Designing a minibinder for a carboxymuconolactone decarboxylase family protein

The target is a carboxymuconolactone decarboxylase family protein from Nonomuraea cypriaca.

Target sequence: MRIPSDIGERTMTEPARGSVDWFGLMAERQFADLWSRTVLSVRERRLLLLGLLVGLGMEEETDVQLDVALRAGELSESELREVVVFLTHYAGWARGARLHDQVEDLIERVEQTRSEVEDPLS

Starting binder sequence: ESFFSKVFSDKELEELIDRVKESKDYVKVAEEFFAKRPEAAKSGRAVLLIFYYLLSFIMKKSKDPREDLIRLIRFLKRLPGGDEAFFRFFNQ

The two are predicted to dock like this:
Amino acid sequence: MRIPSDIGERTMTEPARGSVDWFGLMAERQFADLWSRTVLSVRERRLLLLGLLVGLGMEEETDVQLDVALRAGELSESELREVVVFLTHYAGWARGARLHDQVEDLIERVEQTRSEVEDPLS
Amino acid sequence: ESFFSKVFSDKELEELIDRVKESKDYVKVAEEFFAKRPEAAKSGRAVLLIFYYLLSFIMKKSKDPREDLIRLIRFLKRLPGGDEAFFRFFNQ
């Protein structure tokens, strides 16, 4: 998402009226307002964001959203696999293949870690 | 190789998840997490990552998600990596 006042980062943080962290206040309000909206659920917004990031080829950012979605319980392993199937048809084969690798690596790592926590002797 | 494996171990992330499930003080959870990991607090990517985890739980559990998000972001921005976390990601 683009923040309306991005042009002032170096000159426009010119909170010309003192030391107030104007960009800090703007960012936190914008994030809080955006994510506290209720018409779309967090899960729906996560799916929307995943589609955007995959389509833009932003692999590291995609990893973040996949990991949060799985570990926080927003999306199941089977749902993430369905996301791979769906996005491969719209984002193309190369990005779909990469997304598949990201999802399967994540699932394996999370399953391994949770197995070790439940059975520390393994 | 995932972004997470370069920044935090899987065990650390599962511990964070377990901790936040047991707490309603999201700032405290973040504070405790980064107090043990001062190098991660310098990384905007690491700070933003933890923000996204706590965001998910705030939206699920908080009675006042907007206020809890504001409080969390204020804390995270005070970390050495905090300004980078919230400006660079959204100002590209």

Every structure and binding outcome here is a computed prediction, not a measurement.

The first step makes I17V and F89Y in the binder, and predicted affinity is essentially unchanged. Valine keeps isoleucine's contact with target R71. Y89 reaches target F31 while binder F90 lets go of it, so one aromatic contact may simply replace another. The starting sequence remains the working design.

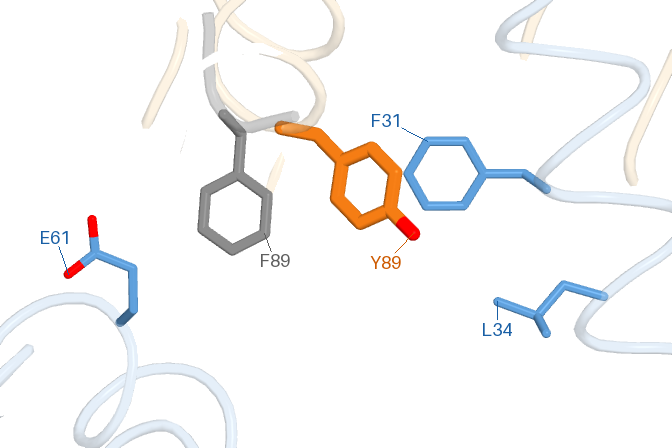
F89Y near target F31, L34 and E61, with the old side chain gray, the new one orange and target residues blue. Throughout, dashed lines are the polar contacts of just the one model drawn; a bond that most other predictions lack is treated as absent in the text.

With D10E and R45E, the binder is predicted to bind more weakly. E10 preserves the salt bridges to target R71 and R109, but reversing the charge at binder position 45 removes the bridge to target E60. That loss is the likelier cause, and neither substitution is kept.

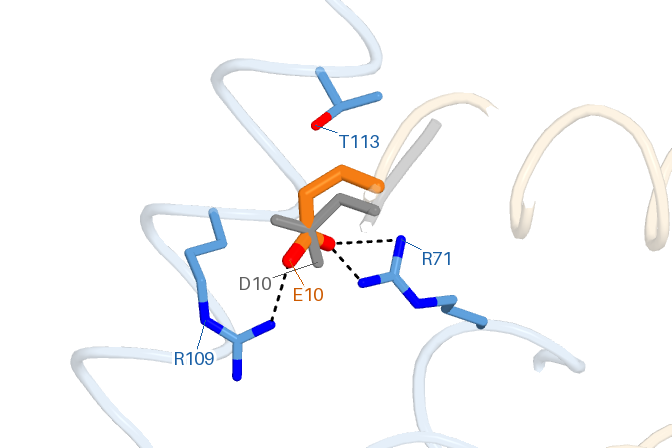
D10E beside target R71, R109 and T113.

Next come Y52K and L69P, and predicted affinity decreases sharply. Binder position 52 trades contact with target Q65 for a salt bridge to E61, while position 69 leaves target A32 and only grazes F31. Proline may distort helix 5: the binder shifts, and its R66 loses the bridge to target D33. The pair is dropped.

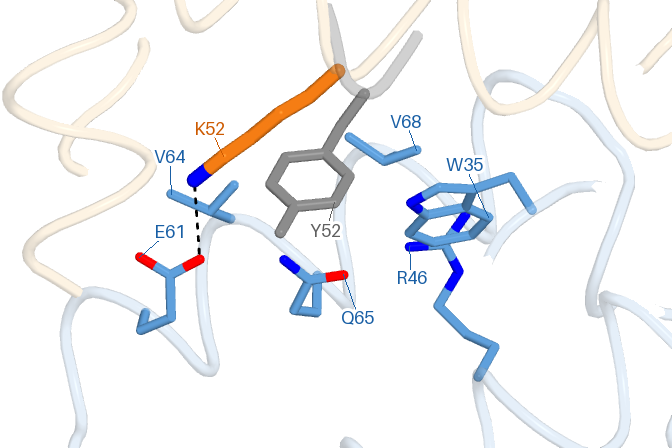
Y52K among target W35, E61, V64 and Q65.

L13E with E14R makes the modelled interaction much weaker. Binder E13 gains salt bridges to target R71 and R114, but position 14 loses its own bridges to them, and the binder moves. Another arginine probably suits this positive patch poorly. The working design stands.

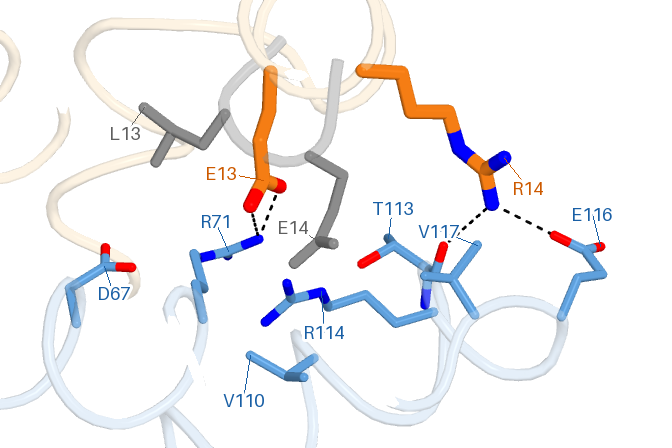
L13E and E14R near target R71, R114 and V117.

Combining F4W, D10E, G82S and D83E increases predicted affinity. W4 touches target D67 but gives up phenylalanine's contacts with D63 and V64. E10 holds the bridges to target R71 and R109, though it lies near the like-charged D67. Binder positions 82 and 83 make no lasting target contact before or after. The contacts do not explain the gain, and all four substitutions enter the working design.

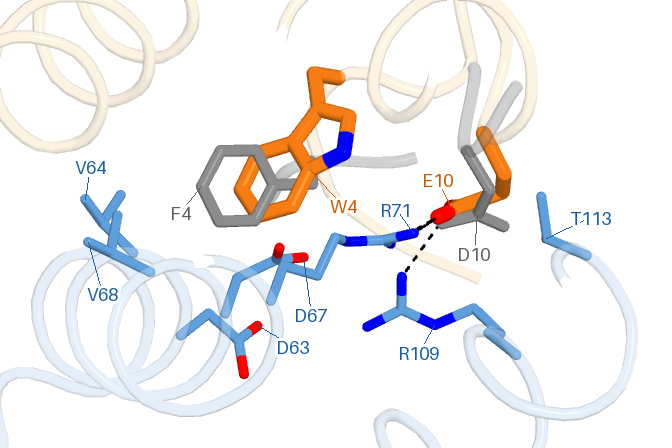
F4W and D10E with target D63, V64, D67, R71 and R109.

L55A and K60A together are predicted to weaken binding greatly. Binder L55 rested against target W35, and K60 hydrogen-bonded to the backbone of target A72. Alanine is too short for either role, and both contacts vanish. Either loss could matter, and both substitutions are discarded.

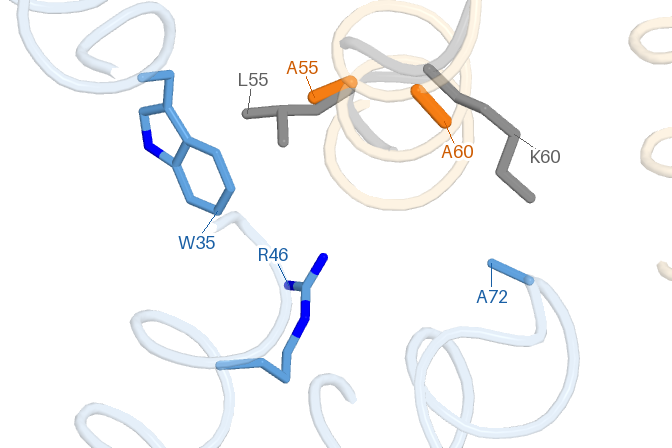
L55A and K60A near target W35, R46 and A72.

The step with E10D and L48I leaves the modelled interaction about as strong. Aspartate still bridges target R71 and R109, and I48 sits more firmly against target V64 than leucine did. Either acid seems to serve at binder position 10, which argues against crediting D10E for the earlier gain. Nothing is carried forward.

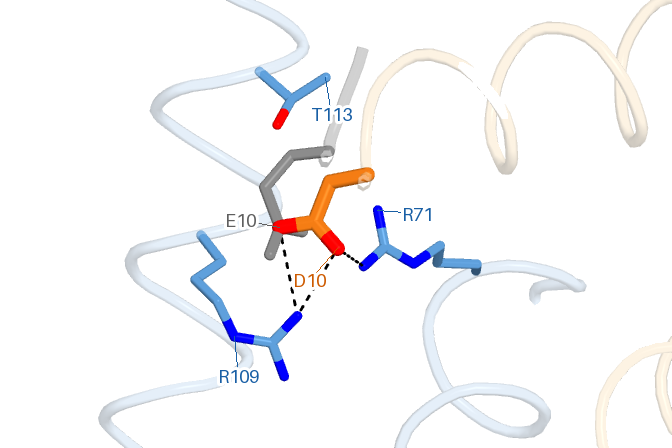
E10D facing target R71, R109 and T113.

A variant carrying L49R, I70E, F89V and F90Y is far inferior by the score. R49 forms a salt bridge to target D67 but approaches the positive R109. E70 largely loses isoleucine's contacts with target R29 and A32. V89 still touches target F31, whereas Y90 leaves it, touching F23 and hydrogen-bonding to the backbone of A27. Placing charges at formerly hydrophobic contacts may be the cost, though no substitution is isolated. The set is rejected.

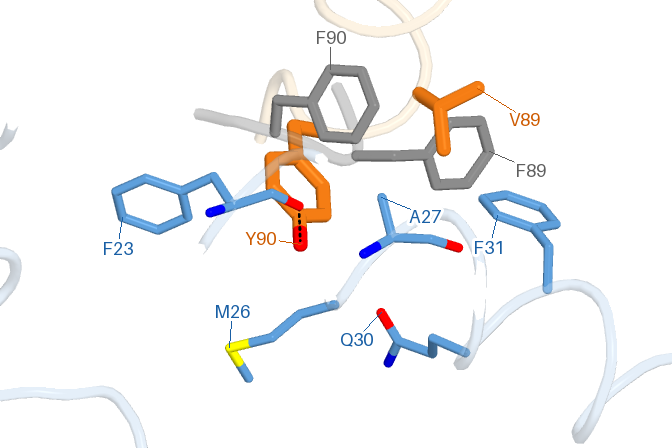
F89V and F90Y near target F23, A27 and F31.

When E10R is paired with F89R, predicted affinity decreases steeply. Binder R10 now faces target R71 and R109 with the same charge, so likely repulsion replaces the salt bridges. Binder E14 also loses its bridge to target R114. R89 maintains contact with target F31, making position 10 the stronger suspect. The working design is unchanged.

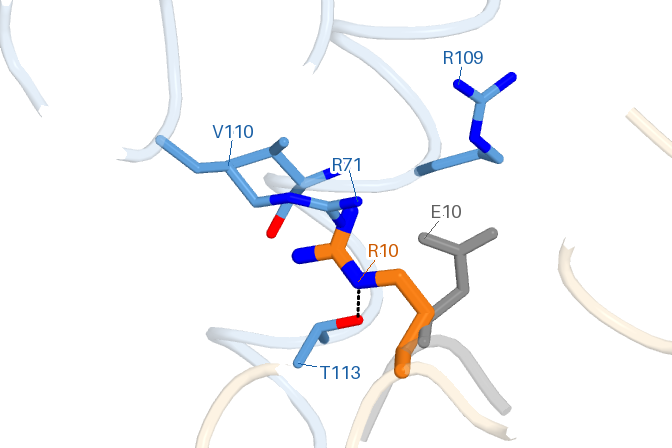
E10R beside target R71, R109 and T113.

With Y53L and K60Q, the design is predicted to bind more tightly. Tyrosine hydrogen-bonded to target D67 and R71 and lay against them and V68; leucine retains only the V68 contact. Q60 preserves the hydrogen bond to the backbone of target A72 without lysine's charge. Shedding positive charge near the target's arginines might help, as might a compact side chain at V68, but the contacts do not settle it. Both substitutions join the working design.

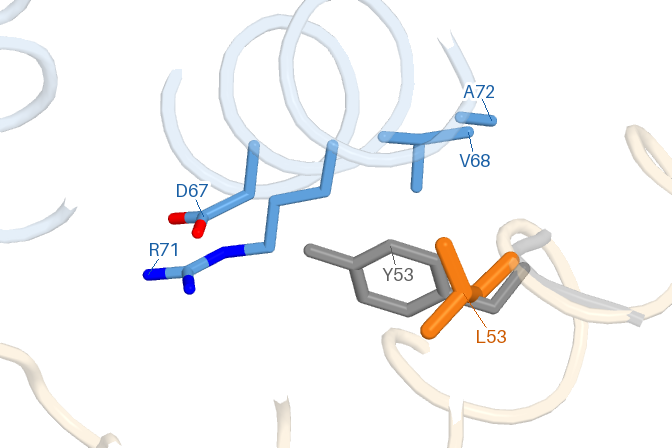
Y53L with target D67, V68, R71 and A72.

E14D and Q92L have little effect on predicted affinity. The shorter D14 loses the salt bridge to target R71, while L92 reaches target M58, where glutamine had no stable contact. These effects may cancel, or both may be small. Neither substitution is adopted.

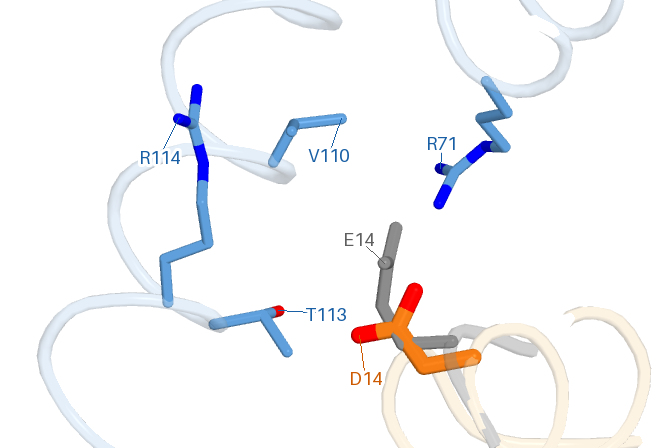
E14D near target R71, T113 and R114.

After E10D, R45K, K77R and F90I, the design is level by the score. D10 keeps the bridges to target R71 and R109, and K45 keeps the one to target E60. R77 retains lysine's bridge to target E28 and adds D21, but loses the hydrogen bond to the G24 backbone. I90 gives up target F31. Preserving each charge probably explains the tolerance, and the working design stays.

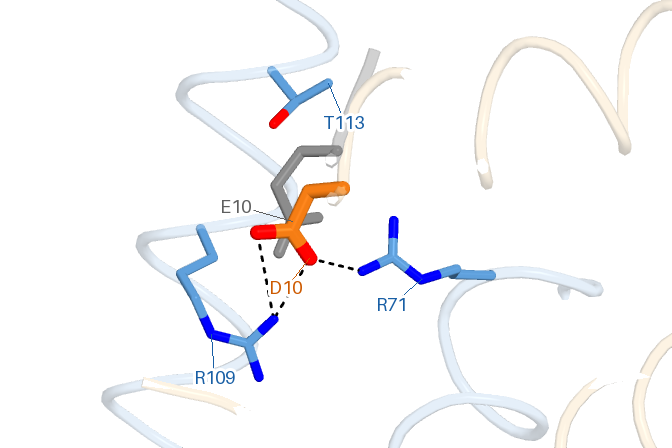
E10D next to target R71, R109 and T113.

K77R returns alongside N91G, and the binder is predicted to bind about as tightly as before. R77 again exchanges the hydrogen bond to target G24 for a bridge to D21, while binder position 91 stays clear of the target. An extra salt bridge evidently need not help, and the pair is set aside.

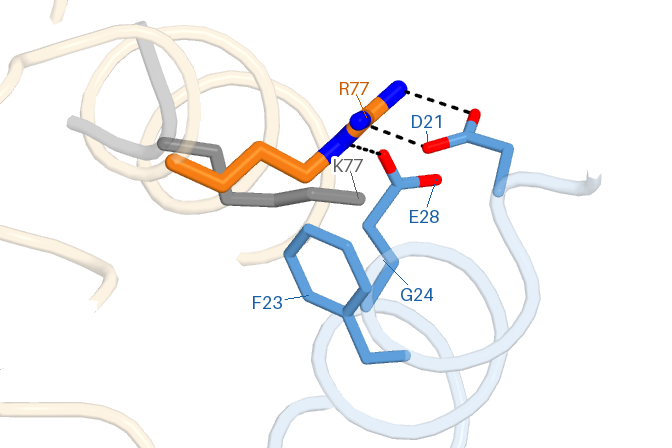
K77R among target D21, G24 and E28.

The combination F51L, L55R, Q60R and F86S makes the modelled interaction far weaker. L51 loses most of phenylalanine's contact with target F31. R55 still meets target W35 and reaches F31, but brings positive charge close to target R46. R60 keeps the bond to the target A72 backbone, and binder position 86 has no persistent target contact either way. Repulsion and poorer packing are both plausible causes. None of these is kept.

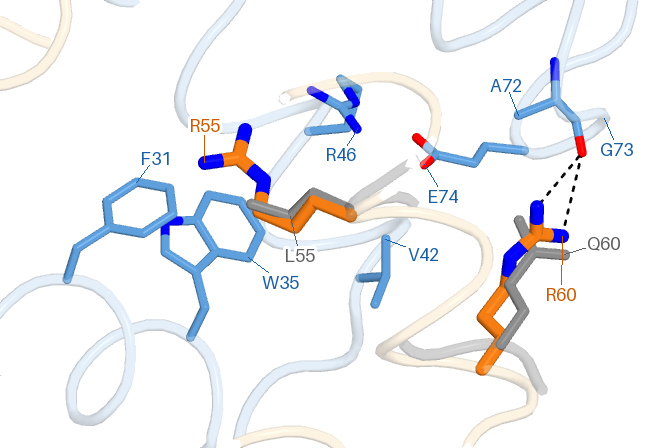
L55R and Q60R near target F31, W35, R46 and A72.

L55F plus F86E also decreases predicted affinity greatly. F55 touches target W35 as leucine did, and E86 merely brushes target F23, so the contacts offer little explanation. The ring may fit poorly, or losing F86 may disturb the binder's own packing, which could apply to the previous step too. The pair is discarded.

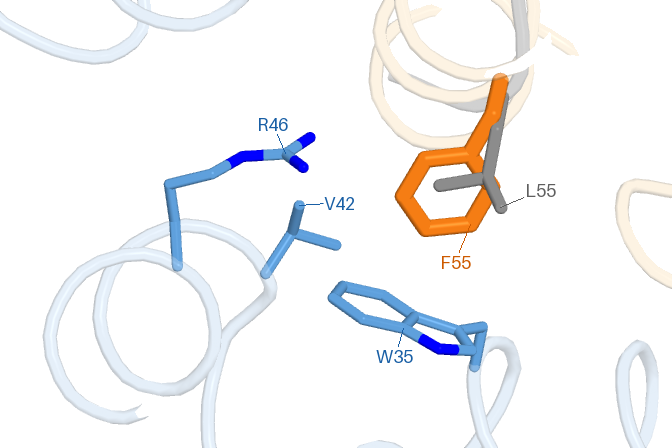
L55F beside target W35, V42 and R46.

L48F and I73L leave predicted affinity about where it was. F48 makes fuller contact with target V64, and L73 lies against target E28 and F31 just as isoleucine did. Both sites appear to accept another hydrophobic residue, and the working design is retained.

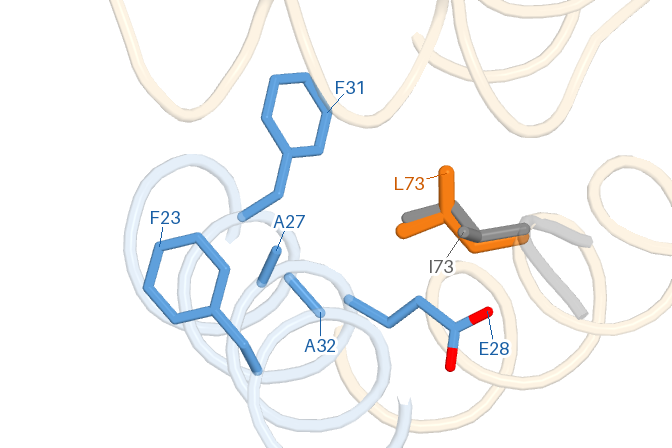
I73L near target E28, F31 and A32.

The best design carries F4W, D10E, Y53L, K60Q, G82S and D83E. It is predicted to bind much more tightly than the starting binder, and its modelled interface is confident.

Final binder sequence: ESFWSKVFSEKELEELIDRVKESKDYVKVAEEFFAKRPEAAKSGRAVLLIFYLLLSFIMQKSKDPREDLIRLIRFLKRLPGSEEAFFRFFNQ

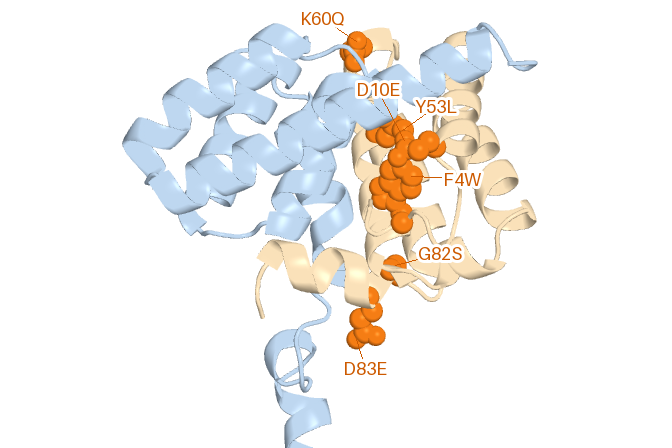
The whole final complex, with the target pale blue, the binder pale orange and side chains that differ from the start as orange spheres.

Against this target, the predictions favor acidic residues on binder helix 1: aspartate or glutamate at position 10 for target R71 and R109, supported by glutamate at 14. They favor arginine or lysine at binder 45 for target E60, and at 77 for target E28.

Between these charges, the favored surface is largely hydrophobic. Binder L53 meets target V68, L55 and M59 meet W35, F51 and I73 meet F31, and L69 and I70 meet A32. Leucine is the safest choice at 55, since every variant replacing it is predicted to bind far more weakly, although each carries other substitutions. At binder 60, the favored design uses neutral glutamine to hydrogen-bond to the target A72 backbone.

The predictions argue against positive charge facing target R46, R71, R109 or R114, an acid facing target E60, proline within binder helix 5, and charged replacements for the central hydrophobic contacts. They also suggest keeping binder F86, despite its lack of steady target contact in the final model. Because the substitutions come in groups, these preferences remain inferences.